The nanobody in this study covers a surface of inorganic pyrophosphatase from Cyanobacteriota where strands, loops and helices bring together many charged side chains and several aromatic ones. All structures and effects here are predicted, and none rests on a binding measurement.

Target: MDLSRLSPSPSSGLVNLLVEIPAGSRNKYRFSHSTGLMVLDRVLHSSIRYPFDYGFVPNTLAADGSPLDAMVIMAEPTYAGCLIRARPIGLLELKDNNVDDAKLLCVPDADPGQREIHSIRQIAPAQLEEVAEFFRTCRSFEGRSIEVSGWRDAGSVPALLDQCIQAAN

Starting nanobody: QVQLVESGGGLVQPGGSLRLSCVASGFTVSDYPMNWFRQAPGKEREFVAGVRSYDGRTYYADSVKGRFTVSRDDAKNTVYLQMNSLKPEDTGVYYCKRVDSDPLYSLWGQGTQVTVSS

Predicted complex (target, then binder):
């Protein structure tokens, strides 16, 4: 697997997302650039299960020095190393020890059941609350200062994505 | 057993230099992006400089470009921040961070104080 040839955005309105943590998994995988393989990075704390597929957009650099993180609402989990063409519908803003952090919320482009979803305004508020509460719960296990600032709609995504693509160059 | 310990902070005059160290335990430092952040009193932590996990590419905040250099010594499992031409606005607590996409496992050190004053 060679991520260096992937565009972060394969076409207007879409991103490529590499899955590191499938929904429901306790295993965190990491892409190893030196071997080109997904490797088991660690087993997550037993009380933590991701309610969505979670990974990153290749060839981006966020303000915290990592690739831009993304979440995908899936009817059924994928697998570690799965590449998903995903449509961002918004982003979640948080602070980790007073450092701004943003995570895209996406739907899979290949799911005909979600074809008409382009905005977090089309997602049930309870589902958005579940996503936000998942990250708040992380704070209690680590003794860390994680603060969920709120949601931004799809219109905020292009500026963030462009910044992260440009920073990776 | 997984931890980051920063050292090398202190009091220095404007125009001076300091070298910070971040010693990693319980993991291999080259396997993760490793970043330096700083925080002045009453302000948010801000990114300073970092080194990418596999190829060692370095990157810097605009405010420190040309003055600060980040490096990684894999044999000592340590990340360094060489700070030259220090200014009073560089004053703050400097933190080392192991970057992780999983928020439960992002790791911060305890910090080391840098004070730049006459």
């Amino acid at each position: 697997m060679d991520l260096s040839r992937l565009s972060p955005s394969p076409s207007s309105g879409l991103v490529n997302l590499l899955v590191e943590i499938p929904a429901g998994s306790r295993n965190k995988y990491r892409f190893s650039h030196s071997t080109g393989l997904m490797v088991l990075d660690r087993v997550l704390h037993s009380s933590i299960r991701y309610p969505f597929d979670y990974g990153f957009v290749p060839n981006t650099l966020a303000a915290d020095g990592s690739p831009l993180d993304a979440m995908v609402i899936m009817a059924e989990p994928t697998y570690a190393g799965c590449l998903i063409r995903a449509r961002p519908i918004g982003l979640l803003e948080l602070k980790d020890n007073n450092v701004d952090d943003a995570k895209l919320l996406c739907v899979p482009d290949a799911d005909p059941g979600q074809r008409e979803i382009h905005s977090i305004r089309q997602i049930a508020p309870a589902q958005l609350e579940e996503v936000a509460e998942f990250f708040r719960t992380c704070r209690s296990f680590e003794g860390r200062s994680i603060e969920v600032s709120g949601w931004r709609d799809a219109g905020s995504v292009p500026a963030l994505l462009d910044q992260c693509i440009q920073a990776a160059n | 057993q997984v931890q980051l310990v920063e050292s090398g902070g202190g009091l220095v005059q404007p125009g001076g230099s300091l070298r910070l160290s971040c010693v990693a335990s319980g993991f291999t430092v080259s396997d993760y992006p490793m970043n330096w952040f700083r925080q002045a009193p009453g302000k948010e932590r801000e990114f300073v400089a970092g080194v990418r996990s596999y190829d060692g590419r370095t990157y810097y905040a605009d405010s420190v470009k040309g003055r600060f250099t980040v490096s990684r010594d894999d044999a000592k499992n340590t990340v360094y921040l060489q700070m030259n031409s220090l200014k009073p606005e560089d004053t703050g607590v400097y933190y080392c961070k192991r970057v992780d996409s999983d928020p439960l496992y992002s790791l911060w050190g305890q910090g080391t104080q840098v004070t730049v004053s006459s």

Numbering runs sequentially along each chain, without an antibody scheme. Mutated residues belong to the binder, and the partners they touch belong to the target. Each round builds on the best design so far and is compared with it.

## Round 1

Problem: Binder D31 grazes R30, L104 rests on C138, and Y105 lies against R42 and L44. What do D31->L, L104->S and Y105->E do?

Solution: They are predicted to diminish binding and are dropped. No reliable pose emerges, so contacts cannot explain the loss, though shrinking two large CDR3 side chains may cost packing.

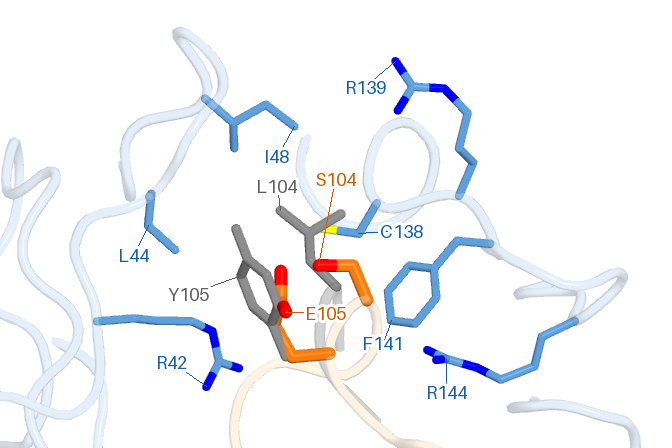
Y105->E and L104->S near target R42, L44 and C138, with old side chains gray, new ones orange and target residues blue. Only one of the repeated predictions is pictured each time, with dashes for its possible hydrogen bonds; only those that persist from model to model count as bonds in the text.

## Round 2

Problem: Binder N35 hydrogen-bonds to the D64 backbone, D100 forms salt bridges with K28 and R42, and D102 hydrogen-bonds to Y50. How do N35->I, D100->P and D102->E fare?

Solution: Predicted binding diminishes, and the set is discarded. The pose is uncertain, but isoleucine and proline cannot supply the polar side-chain bonds they replace.

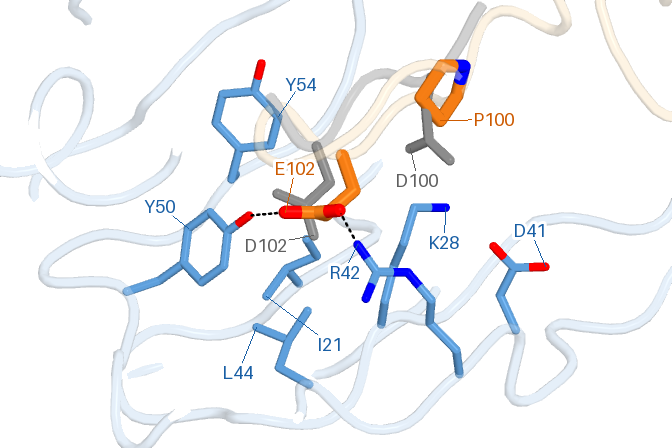
D102->E and D100->P beside target K28, R42 and Y50.

## Round 3

Problem: Binder S101 hydrogen-bonds to E20 and the target's Y54, L104 touches C138, and S106 skims D96 and R144. What follows from S101->G, L104->I and S106->V?

Solution: Binding is predicted to stay about level, so none is kept. Glycine gives up the hydrogen bonds, while I104 adds packing on L44 and Y50, and V106 settles against R144. Gains and losses may cancel.

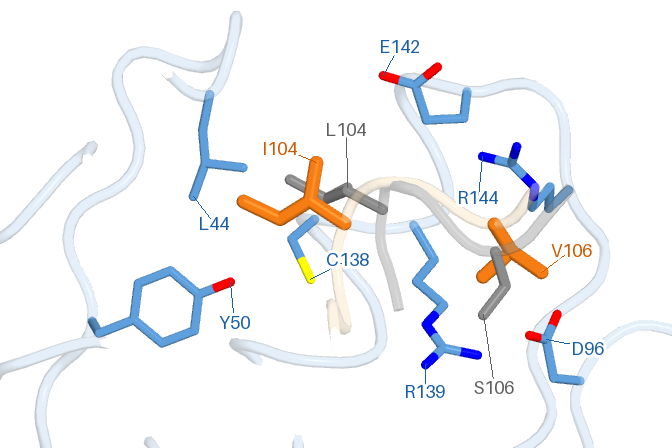
L104->I and S106->V with target L44, Y50, C138 and R144.

## Round 4

Problem: Binder R98 sits near the like-charged R42, P103 packs against F135, and both P103 and L104 make backbone hydrogen bonds to R144. What about R98->Y, P103->K and L104->R?

Solution: The trio is predicted to diminish binding and is set aside. With no dependable pose, one can only suspect that two new positive charges sit poorly near the target's R144.

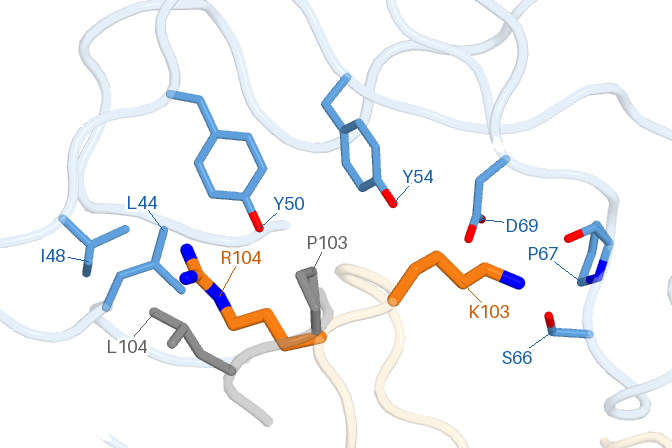
P103->K and L104->R, overlaid on the earlier design's pose, near target L44, Y50 and Y54.

## Round 5

Problem: Binder D31 is at the edge of R30, L104 meets C138, and Y105 covers R42 and L44. How does binding respond to D31->F, L104->E and Y105->D?

Solution: It diminishes in the prediction, and the starting design stays. Again the pose is unresolved. Acids may be poor substitutes for side chains that pack against nonpolar atoms.

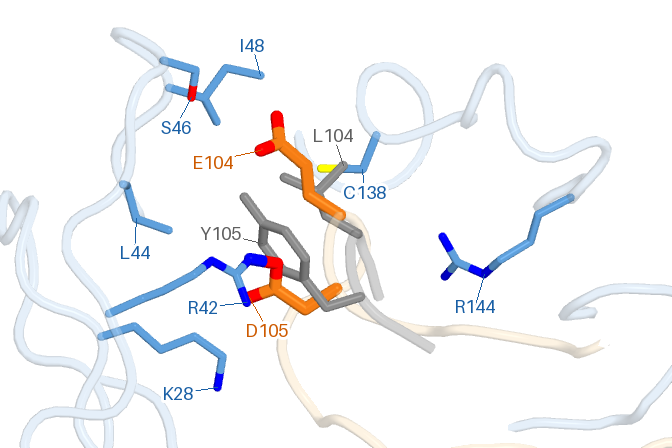
L104->E and Y105->D near target R42, L44 and C138.

## Round 6

Problem: In CDR1, binder Y32 packs against D41 and hydrogen-bonds to it. What does Y32->P do?

Solution: Little change in binding is predicted, and tyrosine stays. Proline makes no lasting contact, but binder D31 and R52 gain hydrogen bonds to the target's S32 and N59, perhaps compensating.

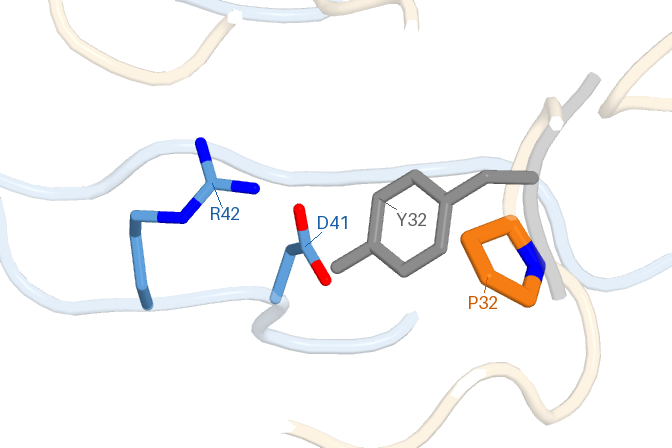
Y32->P beside target D41 and R42.

## Round 7

Problem: Binder S101 hydrogen-bonds to E20 and, through its backbone, to the target's Y54. What is the effect of S101->I?

Solution: This mutation is predicted to boost binding and is carried forward. Isoleucine loses the E20 bond but packs against the target's Y54, G55 and D69, and its backbone now bonds to K103 as well as Y54. Binder D102 gains a salt bridge with R139, while D100 loses its bridge with R42. The branched side chain probably fills space that serine leaves empty.

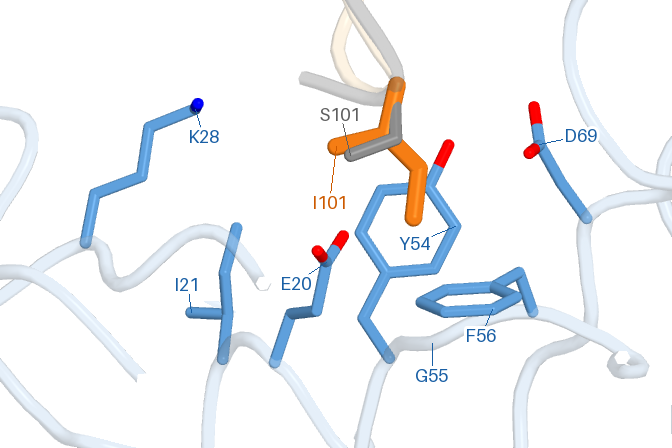
S101->I among target E20, Y54, G55 and D69.

## Round 8

Problem: Binder P103 now nestles against the target's D96, K103 and I146, with a backbone bond to R144. How does P103->Y fare?

Solution: Predicted binding diminishes sharply, so proline stays. No trustworthy pose remains to show why. Tyrosine may be too bulky here, or the loop may need proline's rigidity.

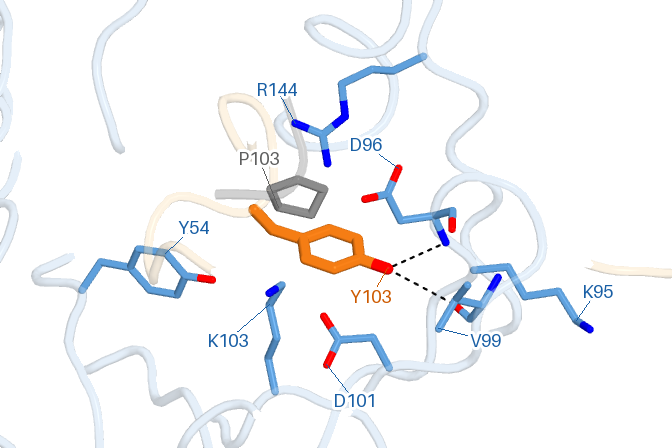
P103->Y near target D96, K103 and R144.

## Round 9

Problem: The binder's Y54 touches H33 and S34, while D102 hydrogen-bonds to Y50 and pairs with R139. What comes of Y54->I and D102->F?

Solution: The pair is predicted to diminish binding greatly and is dropped. The pose is undetermined. Phenylalanine can form neither of aspartate's polar bonds, a plausible cause, though Y54->I may contribute.

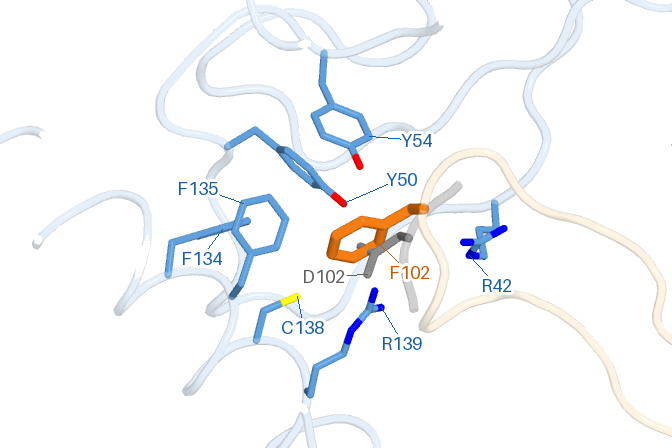
D102->F with target Y50, F135 and R139.

## Round 10

Problem: Binder Y105 lies across K28, R42 and L44. What does Y105->E do alone?

Solution: It is predicted to diminish binding severely and is not kept. Glutamate gains a salt bridge with R42 and a hydrogen bond to H45, but loses the packing on K28 and L44. Binder D102 also swaps R139 for R42. Broad coverage by a ring seems to matter more here than charge pairing.

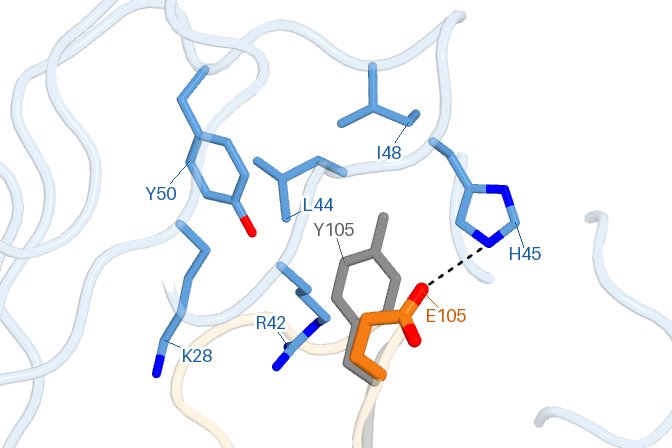
Y105->E beside target K28, R42, L44 and H45.

## Round 11

Problem: Binder R57 hydrogen-bonds to the backbone of A167 and A168, and L104 rests on R139 and E142. How do R57->K and L104->T affect binding?

Solution: Together they bring a predicted boost, and both are adopted. K57 bonds to the N169 backbone instead. T104 hydrogen-bonds to R139, touches S140 and preserves the backbone bond to R144. Either new polar contact could help, and this round cannot separate them.

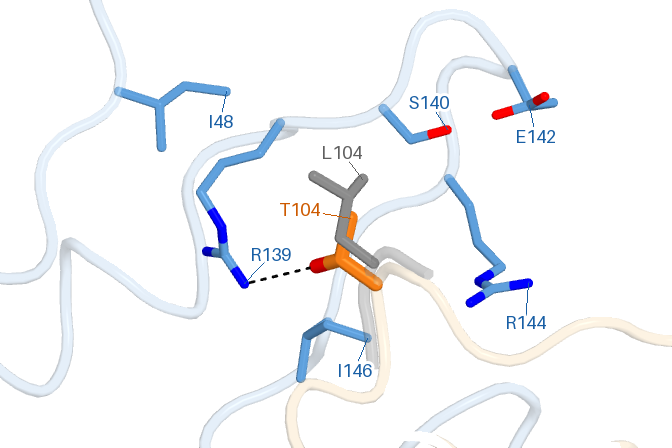
L104->T near target R139, S140 and R144.

## Round 12

Problem: Binder V99 brushes S66, Y105 covers K28, R42 and L44, and S106 makes a backbone bond to R144. What do V99->P, Y105->F and S106->N yield?

Solution: All three go forward, as the set is predicted to boost binding. P99 packs against S66, F105 extends its reach to R139 and S140, and N106 adds a hydrogen bond to D96. The tyrosine hydroxyl appears dispensable, and proline may stiffen CDR3, but the credit cannot be divided.

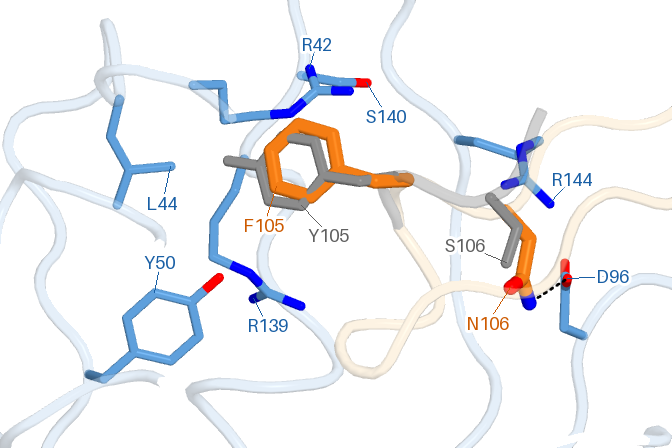
Y105->F and S106->N with target R42, L44, D96 and R139.

## Round 13

Problem: Binder T104 now packs against R139 and keeps its backbone bond to R144. What happens with T104->L?

Solution: Predicted binding is essentially unchanged, so threonine remains. Leucine adds packing on S140 and R144, while binder F105 loses touch with R139 and S140. The neighbours seem to trade coverage of one patch.

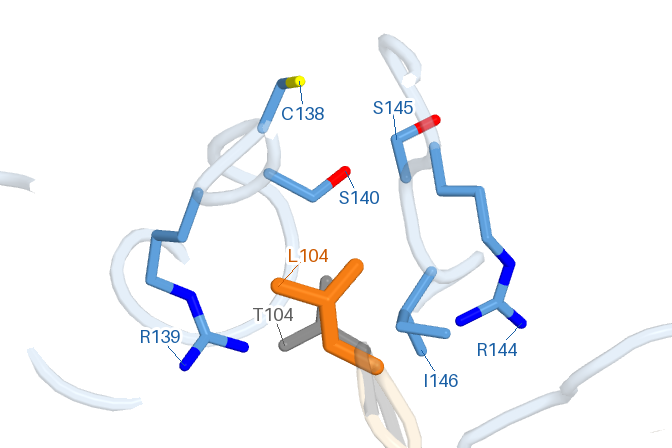
T104->L beside target R139, S140 and R144.

## Round 14

Problem: Binder N35 hydrogen-bonds to the D64 backbone and touches G65, while N106 bonds to D96 and R144. What is the result of N35->Y and N106->W?

Solution: Binding is predicted to diminish steeply, and both are discarded. Y35 bonds to G65 instead, and W106 merely rests on D96. Binder I101 and D102 lose their bonds to the target's K103 and R139, suggesting that the added bulk displaces CDR3.

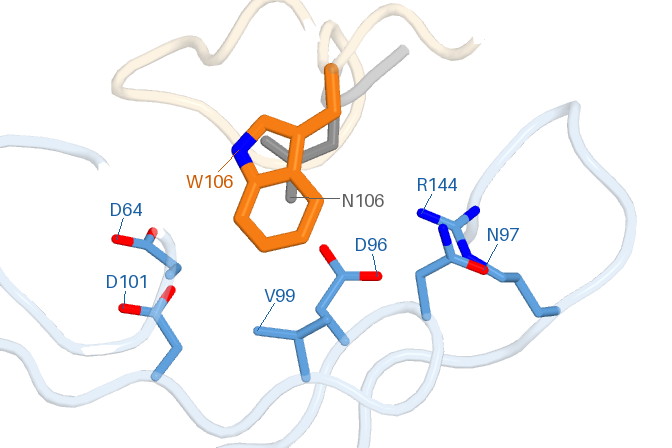
N106->W near target D96, N97 and R144.

## Round 15

Problem: Binder N35 contacts D64 and G65, Y59 lies against L61 and A168, and T104 meets R139. How do N35->S, Y59->L and T104->L fare?

Solution: The combination is predicted to boost binding and becomes the best design so far. S35 keeps the D64 backbone bond, L59 packs against L61 and A63, and L104 reaches I146. Binder P33, F47 and R52 gain contacts with S66, A63 and L61, respectively. Since T104->L alone changes little, the smaller residues at 35 and 59 probably help by letting this target loop sit closer.

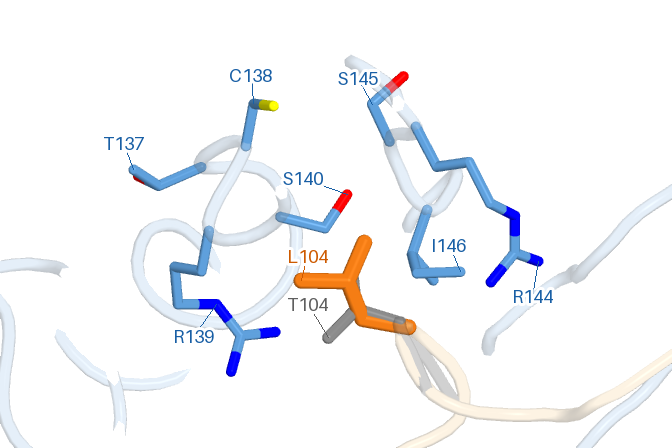
T104->L among target R139, S140, R144 and I146.

## Round 16

Problem: Binder P33 touches G65 and S66, I101 packs against the target's Y54, G55 and D69, and D102 bonds to Y50 and R139. What follows from P33->N, I101->E and D102->F?

Solution: Predicted binding diminishes heavily, and none is retained. N33 touches only S66, E101 lands near the like-charged E20 and D69, and F102 exchanges its polar bonds for packing on the target's I21, Y50 and Y54. Repulsion and a lost salt bridge are likely contributors.

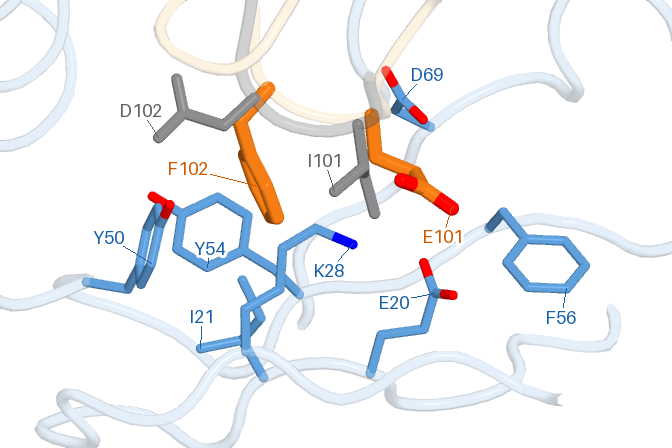
I101->E and D102->F near target E20, Y50, Y54 and D69.

## Round 17

Problem: The binder's Y54 rests on H33, K97 forms a salt bridge with D64, and F105 spans K28, R42 and L44. What do Y54->D, K97->M and F105->L do?

Solution: They are predicted to diminish binding and are left out. D54 still touches H33, but M97 hardly reaches D64 and L105 no longer meets L44. The missing charge pair and the smaller side chain could both matter.

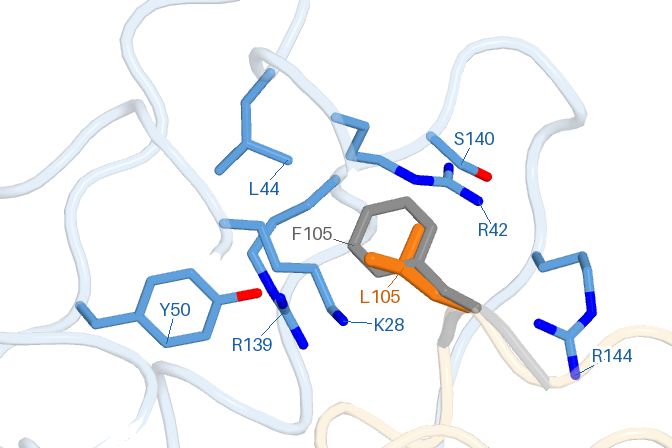
F105->L beside target K28, R42 and L44.

## What the target wants

The overall best design comes from round 15. It carries N35->S, R57->K, Y59->L, V99->P, S101->I, Y105->F and S106->N, with leucine restored at 104. Its modelled interface is confident, and it is predicted to bind far better than the start.

Final nanobody: QVQLVESGGGLVQPGGSLRLSCVASGFTVSDYPMSWFRQAPGKEREFVAGVRSYDGKTLYADSVKGRFTVSRDDAKNTVYLQMNSLKPEDTGVYYCKRPDIDPLFNLWGQGTQVTVSS

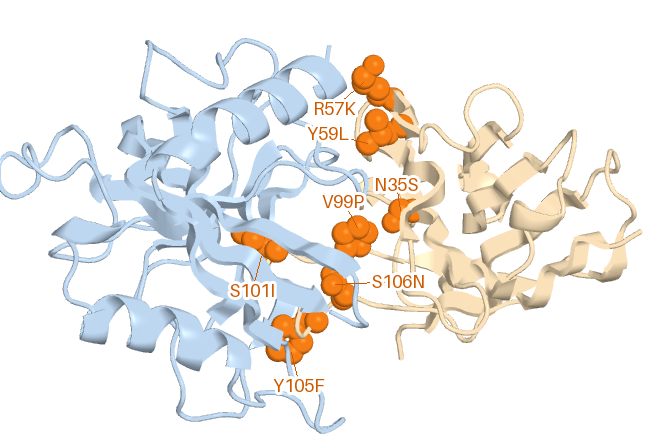
The final complex, with the target pale blue, the binder pale orange and side chains that differ from the start as orange spheres.

The predictions favor an interface carried mainly by CDR3. Single mutations give the clearest support for isoleucine at binder position 101 against the target's Y54, G55 and D69, proline at 103, and a ring at 105 over K28, R42 and L44. Position 104 accepts leucine or threonine, both keeping the backbone bond to R144.

Grouped mutations suggest, less firmly, aspartate at binder 102 for Y50 and R139, lysine at 97 for D64, and a small polar residue at 106 for D96. Against the target loop from L61 to S66, they favor serine at 35 and leucine at 59.

The predictions argue against acids at binder 101 and 105, charges at 104, and bulky aromatics at 35, 102, 103 and 106, although only Y105->E and P103->Y are tested alone. Even on this highly charged surface, they favor close packing that preserves CDR3's backbone hydrogen bonds over simply adding an opposite charge.